The binder covers a patch of helix, strand and loop on a MobA-like NTP transferase domain-containing protein from Rhodanobacteraceae. This surface mixes charged side chains with hydrophobic ones and exposed backbone.

Target sequence: MIIGLILAGGLSSRMGEDKALMEVDGVTMLDRTARTLRGLGVDLVAVSGSRPGGIPDRWAGTGPVGGMASAAAVLPDAELVVVPVDMPRLGAEVLMPLLAQRSLPATRWEGHPLPMRLTLNAGTRDALATLMTLTGRERSVSALQARIGTTTLPLDGLDPLFLANCNTPDEWREANA

Starting antibody Fv: VH: QVQLQESGPGLVKPSETLSLTCTVSGFSITGYVWHWVRQAPGKGLEWLGVIDDKGSALYNTPFTSRLTISVDTSKNQFSLKLSSVTAADTAVYYCARLDGNAFGHWGQGTLVTVSS VL: EIVLTQSPDFQSVTPKEKVTITCRASQSVDIDLHWYQQKPDQSPKLLIKHASTLQSGIPSRFSGSGSGTDFTLTINSLEAEDAATYYCQQTFDAFRTFGQGTKLEIK

A model of the two together, with the target as the first chain:
């Protein structure tokens, strides 16, 4: 089973703004990201975050790993495509190579902890639970990846725009231009 | 074409386990996900859960403690067990497969009555 | 849970009239909303996928529109065979939900 997991909760990048509801070309990032995952042909899409229809965060203020740990409590064993909501140009060119490489529990691009492919099983659930006992930088996506074993794909030939993220109002305006 | 057919006992006593099987014909269940949906008499449709060909399943929240979905690839079948049934579990039960993102393929449905 | 609310619950209609059924989602489901027709003692039948894509073999008098939270199924020039119950369904998240249904009867 392949499940697209959208990380749409936890820490917002700006006071009073929800990144998942920011728009590019008149479509929210949540909606755009869901469209990208469905275009990939995943079996299910799940949304992490404290919102209607989302998988609620069990741990306040714990970042992306907290969102993944909360999702792991609800979702079955699966191959997860874990994506953030701040990458407006994310597409199959980035995500399909991640799904193709399954020799280790995680697959990521060089320099980019997200998006990632994550095998959800007993071992990776235990790794997420261990991370939830830690704080700060010790509870990061990179820390998860180091604990469970990760294939890193080289960036050679990938258009860097596909992995560009938006964190500021000017970056969001540029994405809408 | 893909054909789905539900089978199982039409009558189940309260507190017992409802058990149904969906037989898939003209198509292999391998590489796809398979769904159960039910409809109480005179009521709307309710999604129960989904399973893949490796036995990994996701259940609708109200059913997580009572529902088990399983798969037998050698028989090209998948099955549902719902424990501790009450009259509220009386329904027509459908198996279904996606066509893209929506249910394009449905079984004929089988009525299961929960009665003493 | 994403709740879908249909309107009306029931409508008695005259043949050849235009019929409009609405579906409102408790949050945006983008275009991941689908419409089904169910006749008595039959399985549901997929009419429209992704808000507006008419399925093969469905008469052109059926159409769908909307995105986000507000969706409409329209039957232009109703026929007697269209007497059925109609359901919307969202598939935006993994926990699929259906509207409560709209029953159309012929006067």
């Amino acid at each position: 089973m392949i499940i697209g997991l959208i990380l749409a909760g936890g820490l917002s990048s700006r006071m009073g703004e929800d990144k998942a509801l920011m728009e590019v070309d008149g479509v929210t990032m949540l909606d755009r990201t869901a469209r990208t995952l469905r275009g990939l042909g995943v079996d299910l899409v799940a949304v992490s975050g404290s919102r209607p229809g989302g998988i609620p965060d069990r741990w306040a203020g714990t970042g992306p790993v907290g969102g993944m740990a909360s999702a792991a409590a609800v979702l079955p064993d699966a191959e997860l495509v874990v994506v953030p909501v701040d990458m407006p140009r994310l597409g199959a060119e980035v995500l399909m190579p991640l799904l193709a490489q399954r020799s280790l529990p995680a697959t990521r691009w060089e320099g980019h902890p997200l998006p990632m492919r994550l095998t959800l099983n007993a071992g990776t659930r235990d790794a997420l639970a261990t991370l939830m006992t830690l704080t700060g930088r010790e509870r990061s996506v990179s820390a998860l990846q180091a604990r469970i074993g990760t294939t890193t794909l080289p960036l050679d030939g990938l258009d860097p725009l596909f992995l560009a993220n938006c964190n500021t109002p000017d970056e969001w305006r540029e994405a809408n231009a | 074409q893909v054909q789905l057919q539900e089978s199982g006992p039409g009558l189940v006593k309260p507190s017992e386990t409802l058990s149904l099987t969906c037989t898939v014909s003209g198509f292999s269940i391998t590489g796809y996900v398979w769904h159960w949906v039910r409809q109480a008499p005179g009521k709307g449709l309710e999604w129960l859960g989904v399973i893949d060909d490796k036995g990994s399943a996701l259940y609708n929240t109200p059913f997580t403690s009572r529902l088990t979905i399983s798969v037998d690839t050698s028989k090209n079948q998948f099955s549902l067990k719902l424990s501790s049934v009450t009259a509220a579990d009386t329904a027509v039960y459908y198996c279904a497969r996606l066509d893209g993102n929506a249910f394009g393929h449905w079984g004929q449905g089988t009525l299961v009555t929960v009665s003493s | 849970e994403i709740v879908l609310t249909q309107s009306p619950d029931f409508q008695s209609v005259t043949p050849k009239e235009k019929v409009t059924i609405t579906c409102r989602a408790s949050q945006s489901v983008d275009i991941d909303l689908h419409w089904y027709q169910q006749k008595p003692d039959q399985s549901p039948k997929l009419l429209i996928k992704h808000a507006s894509t008419l399925q093969s073999g469905i008469p052109s008098r059926f159409s769908g529109s909307g995105s986000g939270t507000d969706f409409t199924l329209t039957i232009n020039s109703l026929e007697a065979e269209d007497a059925a119950t109609y359901y919307c369904q969202q598939t935006f998240d993994a926990f699929r939900t259906f509207g409560q249904g709209t029953k159309l009867e012929i006067k």

The prefixes H: and L: mark the binder's heavy and light chains, each numbered sequentially, and target residues carry no prefix. All structures and effects on binding are computational predictions, not measurements. Each trial builds on the incumbent, the best design so far, and is compared with it.

Trial 1. What does H:D52Y/L:A94L do to the starting design?

Result: Computed binding goes down sharply. In the incumbent, H:Asp52 hydrogen-bonds to the backbone of Met1, while L:Ala94 rests against Leu44 and pairs backbone to backbone with Val45. Larger side chains may crowd these close contacts, but the variant cannot be placed reliably.

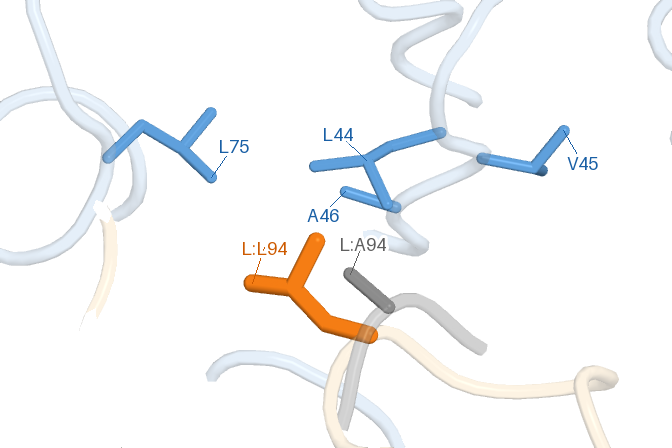
L:A94L near Leu44 and Val45, with the old side chain gray, the new one orange and target residues blue. These views use one predicted model apiece and draw its polar contacts as dashes; the text goes by what most predictions agree on, which may be fewer bonds.

Trial 2. How does H:D52F/H:A57M, in CDR-H2, fare?

Result: It ranks far worse. Phenylalanine cannot supply the side-chain hydrogen bond from H:Asp52 to Met1, and methionine adds length where H:Ala57 only grazes Pro76. The missing bond is a plausible cause, though the new contacts are uncertain.

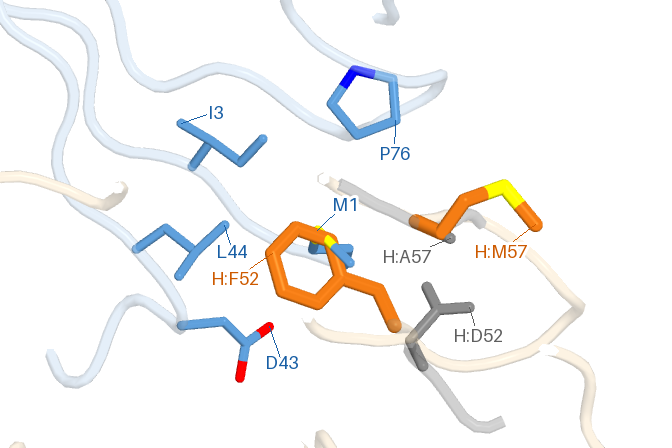
H:D52F/H:A57M overlaid on the incumbent's pose, near Met1 and Pro76.

Trial 3. What follows from H:A57V/L:I31F?

Result: The modelled interaction gets much weaker. H:Ala57 and L:Ile31 merely brush Pro76 and Arg35, respectively, so their contacts do not explain the drop. The variant has no dependable placement, and the added bulk may distort the loops.

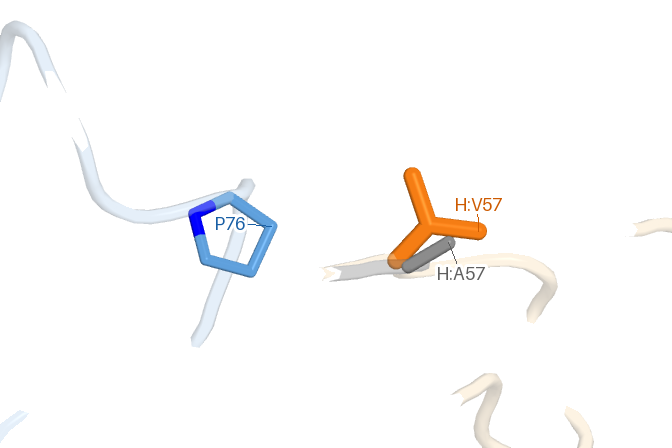
H:A57V overlaid on the incumbent's pose, beside Pro76.

Trial 4. How does H:V33H/L:A94Y compare?

Result: This variant is predicted to bind far worse. Rings replace two compact side chains, H:Val33 against Asp43 and L:Ala94 against Leu44, and no clear binding geometry emerges. As in trial 1, room near the Val45 backbone may be limited, although neither trial changes L:Ala94 alone.

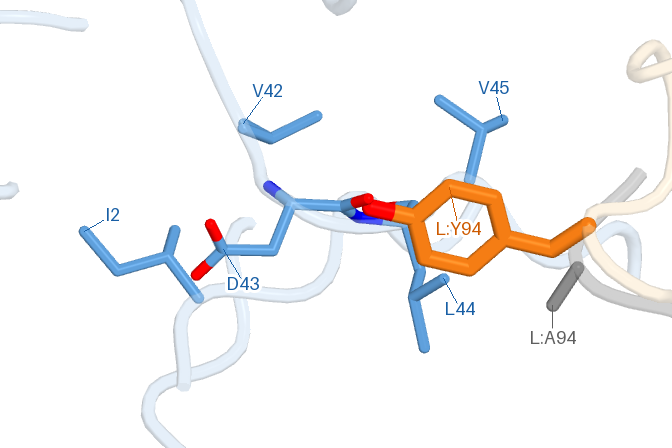
L:A94Y overlaid on the incumbent's pose, near Asp43, Leu44 and Val45.

Trial 5. What is the effect of L:D32I/L:F92N?

Result: Computed binding falls steeply. Isoleucine cannot keep the salt bridge from L:Asp32 to Arg38, and asparagine lacks the ring that L:Phe92 lays against Leu30, Asp31 and Ala34. Either loss could loosen the hold on this helix, but the variant's structure is too uncertain to tell.

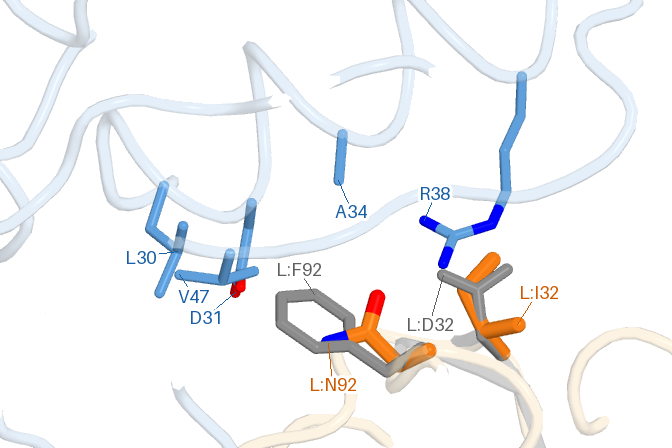
L:D32I/L:F92N overlaid on the incumbent's pose, with Leu30, Asp31, Ala34 and Arg38.

Trial 6. Where does H:F103L/L:D93T rank?

Result: It ranks better and becomes the incumbent. L:Asp93 only skims Arg38, Val45 and Gly53, whereas threonine packs against Val47, and L:Ile2 gains contact with Pro52. An uncharged side chain with a methyl group probably suits this nonpolar spot. Neither H:Phe103 nor its replacement touches the target consistently, but an indirect contribution remains possible.

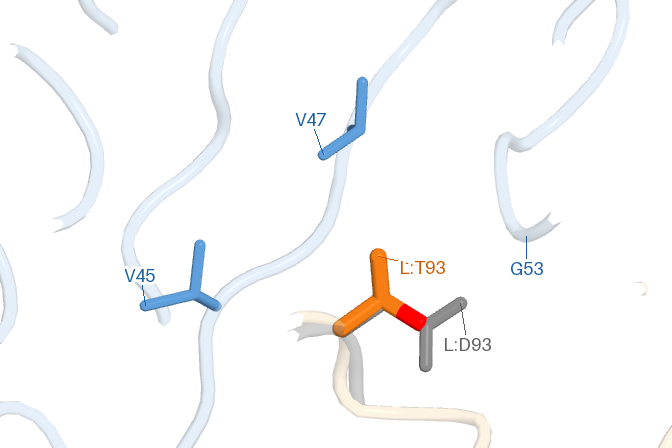
L:D93T among Val45, Val47 and Gly53.

Trial 7. What happens with H:I51M/H:A57G?

Result: The modelled interaction becomes far weaker. H:Ile51 and H:Ala57 make only glancing contact with Met1 and Pro76, which cannot account for this, and the variant's position is unresolved. Flexible methionine and glycine might unsettle the shape of CDR-H2.

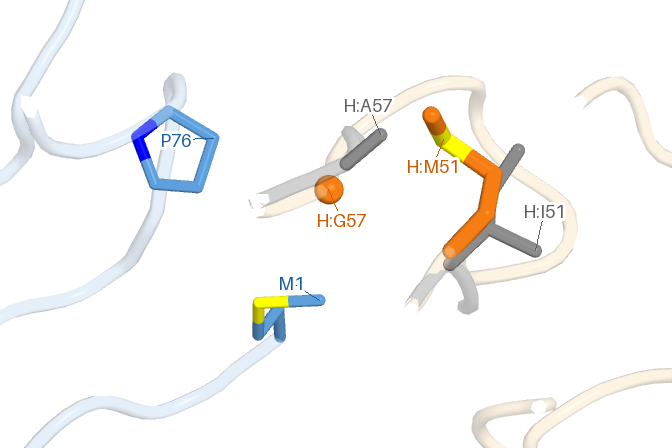
H:I51M/H:A57G near Met1 and Pro76.

Trial 8. How does the design respond to H:S56Q/L:T93N?

Result: It is predicted to bind much worse. Like the serine, H:Gln56 hydrogen-bonds to the Asp77 backbone. It adds a bond to the Met1 backbone and packs against Asp77 instead of Pro76. L:Asn93 leaves Val47 to touch Gly53 and bond to its backbone. The extra hydrogen bonds may not repay the lost nonpolar packing, since polar groups must shed water to form them.

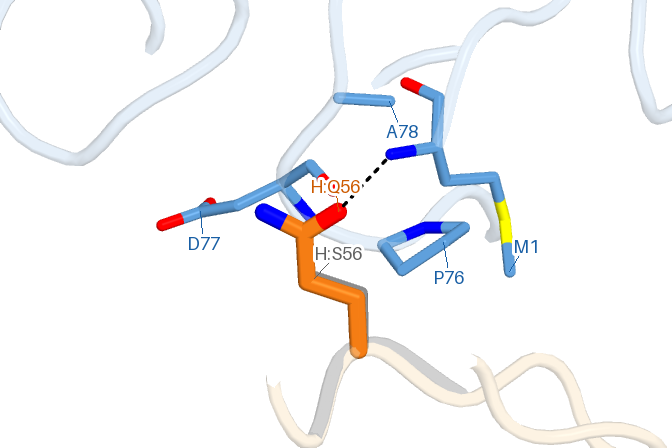
H:S56Q with Met1, Pro76 and Asp77.

Trial 9. What comes of H:D52N/L:T93D?

Result: Computed binding drops a long way. Asparagine removes the charge from H:Asp52 beside Met1, while aspartate puts a charge back where L:Thr93 meets Val47. The latter fits the reading of trial 6, but with no trustworthy model of the complex, either substitution could be responsible.

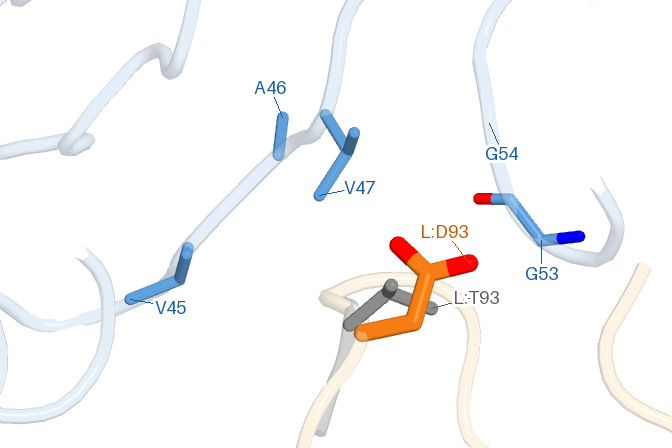
L:T93D overlaid on the incumbent's pose, near Val45, Val47 and Gly53.

Trial 10. How does H:D52V/L:F95M perform?

Result: The pair ranks far worse. Valine has no polar group to bond with Met1, and methionine replaces the flat ring that L:Phe95 sets against Ile55 and Val74. Both losses may matter, though the prediction settles on no reliable arrangement.

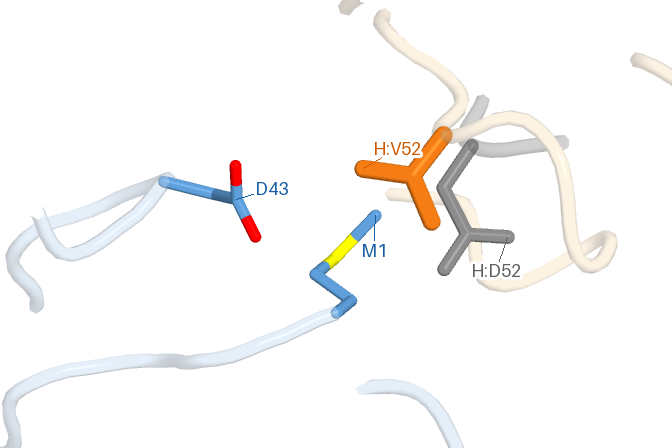
H:D52V overlaid on the incumbent's pose, near Met1 and Asp43.

Trial 11. What does H:L98Q/L:F92Y change?

Result: The modelled interaction gets much stronger, and both substitutions join the incumbent. H:Leu98 has no lasting target contact, but glutamine hydrogen-bonds to the Asp43 backbone. L:Tyr92 keeps the ring against Leu30, Asp31 and Ala34, with a hydrogen bond to Asp31 replacing a backbone bond to Arg38. Elsewhere, L:Thr93 gains contact with Gly53 and H:Leu58 loses contact with Leu44. Adding polar bonds while keeping the aromatic packing may explain the gain, which belongs to the pair.

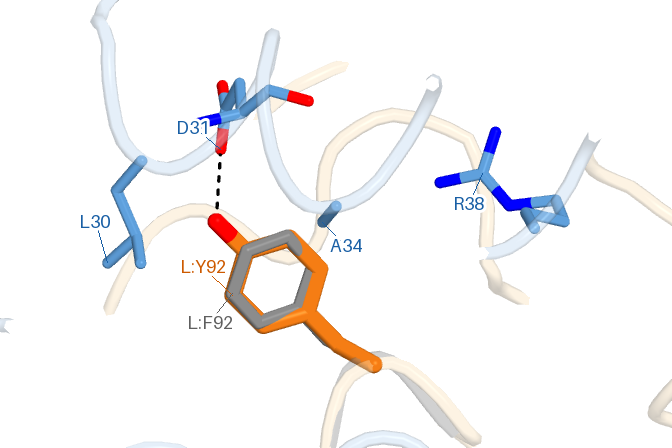
L:F92Y with Leu30, Asp31, Ala34 and Arg38.

Trial 12. What is the outcome of H:L58I/L:S28F?

Result: Computed binding goes down substantially. H:Ile58 still meets Pro76 but exchanges Val74 for Leu44. L:Phe28 lies against Asp31 where serine offers a hydrogen bond, and L:Tyr92 stops packing against that residue. Covering a carboxylate with a nonpolar ring is probably costly, though the heavy-chain shift may contribute.

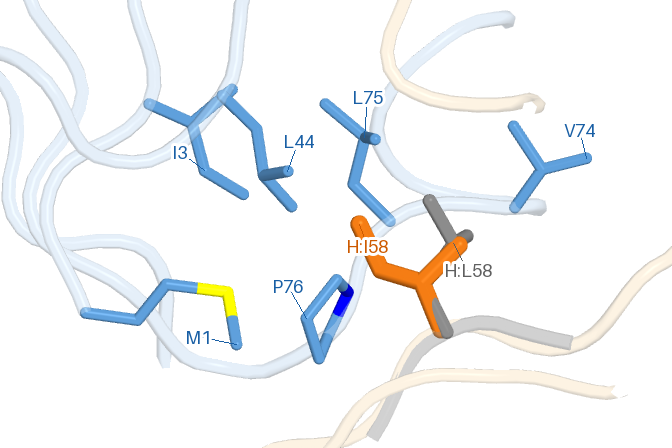
H:L58I among Leu44, Val74 and Pro76.

Trial 13. How does L:I31P/L:F95T turn out?

Result: Much worse binding is predicted. L:Ile31 has no stable contact to lose, but proline could bend CDR-L1, and threonine may be too short to reach Val74 as L:Phe95 does. Both ideas are tentative because the variant's placement is unclear.

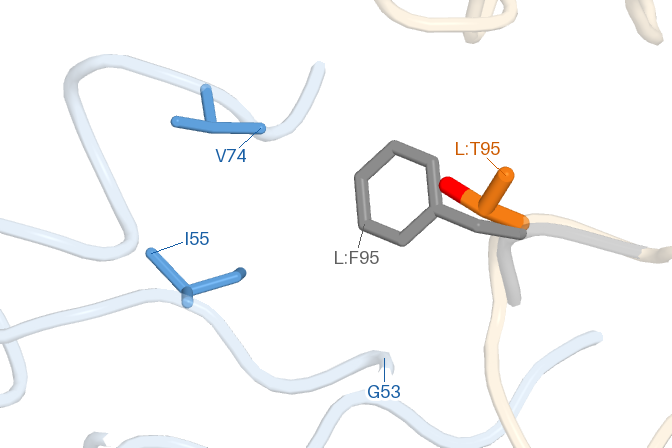
L:F95T overlaid on the incumbent's pose, near Ile55 and Val74.

Trial 14. Where does L:Y92F/L:R96F stand?

Result: It ranks about the same, so the incumbent stays. L:Phe92 keeps the helix packing, giving up the Asp31 hydrogen bond and regaining the backbone bond to Arg38. L:Phe96 packs against Leu44, which the arginine hardly reaches. Hydrogen bonds also appear from H:Asn101 to Arg38 and from L:Gln27 to the Pro52 backbone, while H:Ser56 loses its Pro76 contact. Either these changes offset one another or the tyrosine hydroxyl matters little.

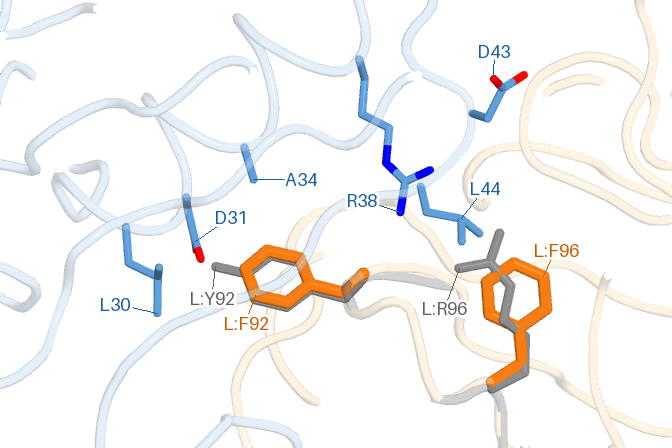
L:Y92F/L:R96F with Asp31, Arg38, Asp43 and Leu44.

The best design overall carries H:L98Q/H:F103L/L:F92Y/L:D93T, from trials 6 and 11. It ranks far better than the start, and its interface is predicted with confidence.

Final sequence: VH: QVQLQESGPGLVKPSETLSLTCTVSGFSITGYVWHWVRQAPGKGLEWLGVIDDKGSALYNTPFTSRLTISVDTSKNQFSLKLSSVTAADTAVYYCARQDGNALGHWGQGTLVTVSS VL: EIVLTQSPDFQSVTPKEKVTITCRASQSVDIDLHWYQQKPDQSPKLLIKHASTLQSGIPSRFSGSGSGTDFTLTINSLEAEDAATYYCQQTYTAFRTFGQGTKLEIK

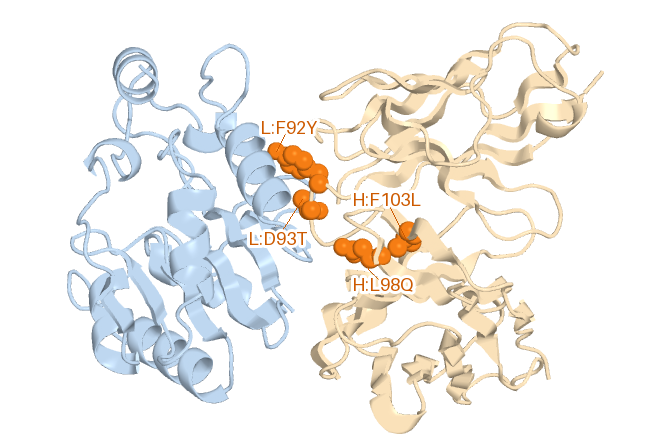
The whole final complex, with the target pale blue, the binder pale orange and side chains that differ from the start as orange spheres.

On the target's helix, the predictions favor an aromatic ring at L:92 over Leu30, Asp31 and Ala34, with a small hydrogen-bonding partner for Asp31 at L:28. Acidic L:Asp30 and L:Asp32 pair with Arg35 and Arg38, although the former is never varied. Further along CDR-L3, they favor threonine at L:93, a small alanine at L:94 beside Leu44 and Val45, and phenylalanine at L:95 against Val74.

In the heavy chain, they favor H:Asp52, H:Ser56 and H:Gln98 bonding to the backbone of Met1, Asp77 and Asp43, respectively, with H:Val33 against Asp43 and H:Leu58 against Val74 and Pro76. They argue against bulk at L:94, replacing H:Asp52, trading nonpolar packing for extra hydrogen bonds, and treating lightly contacting residues such as H:Ala57 and L:Ile31 as free to change. Because every trial pairs two substitutions, each single-position preference remains an inference.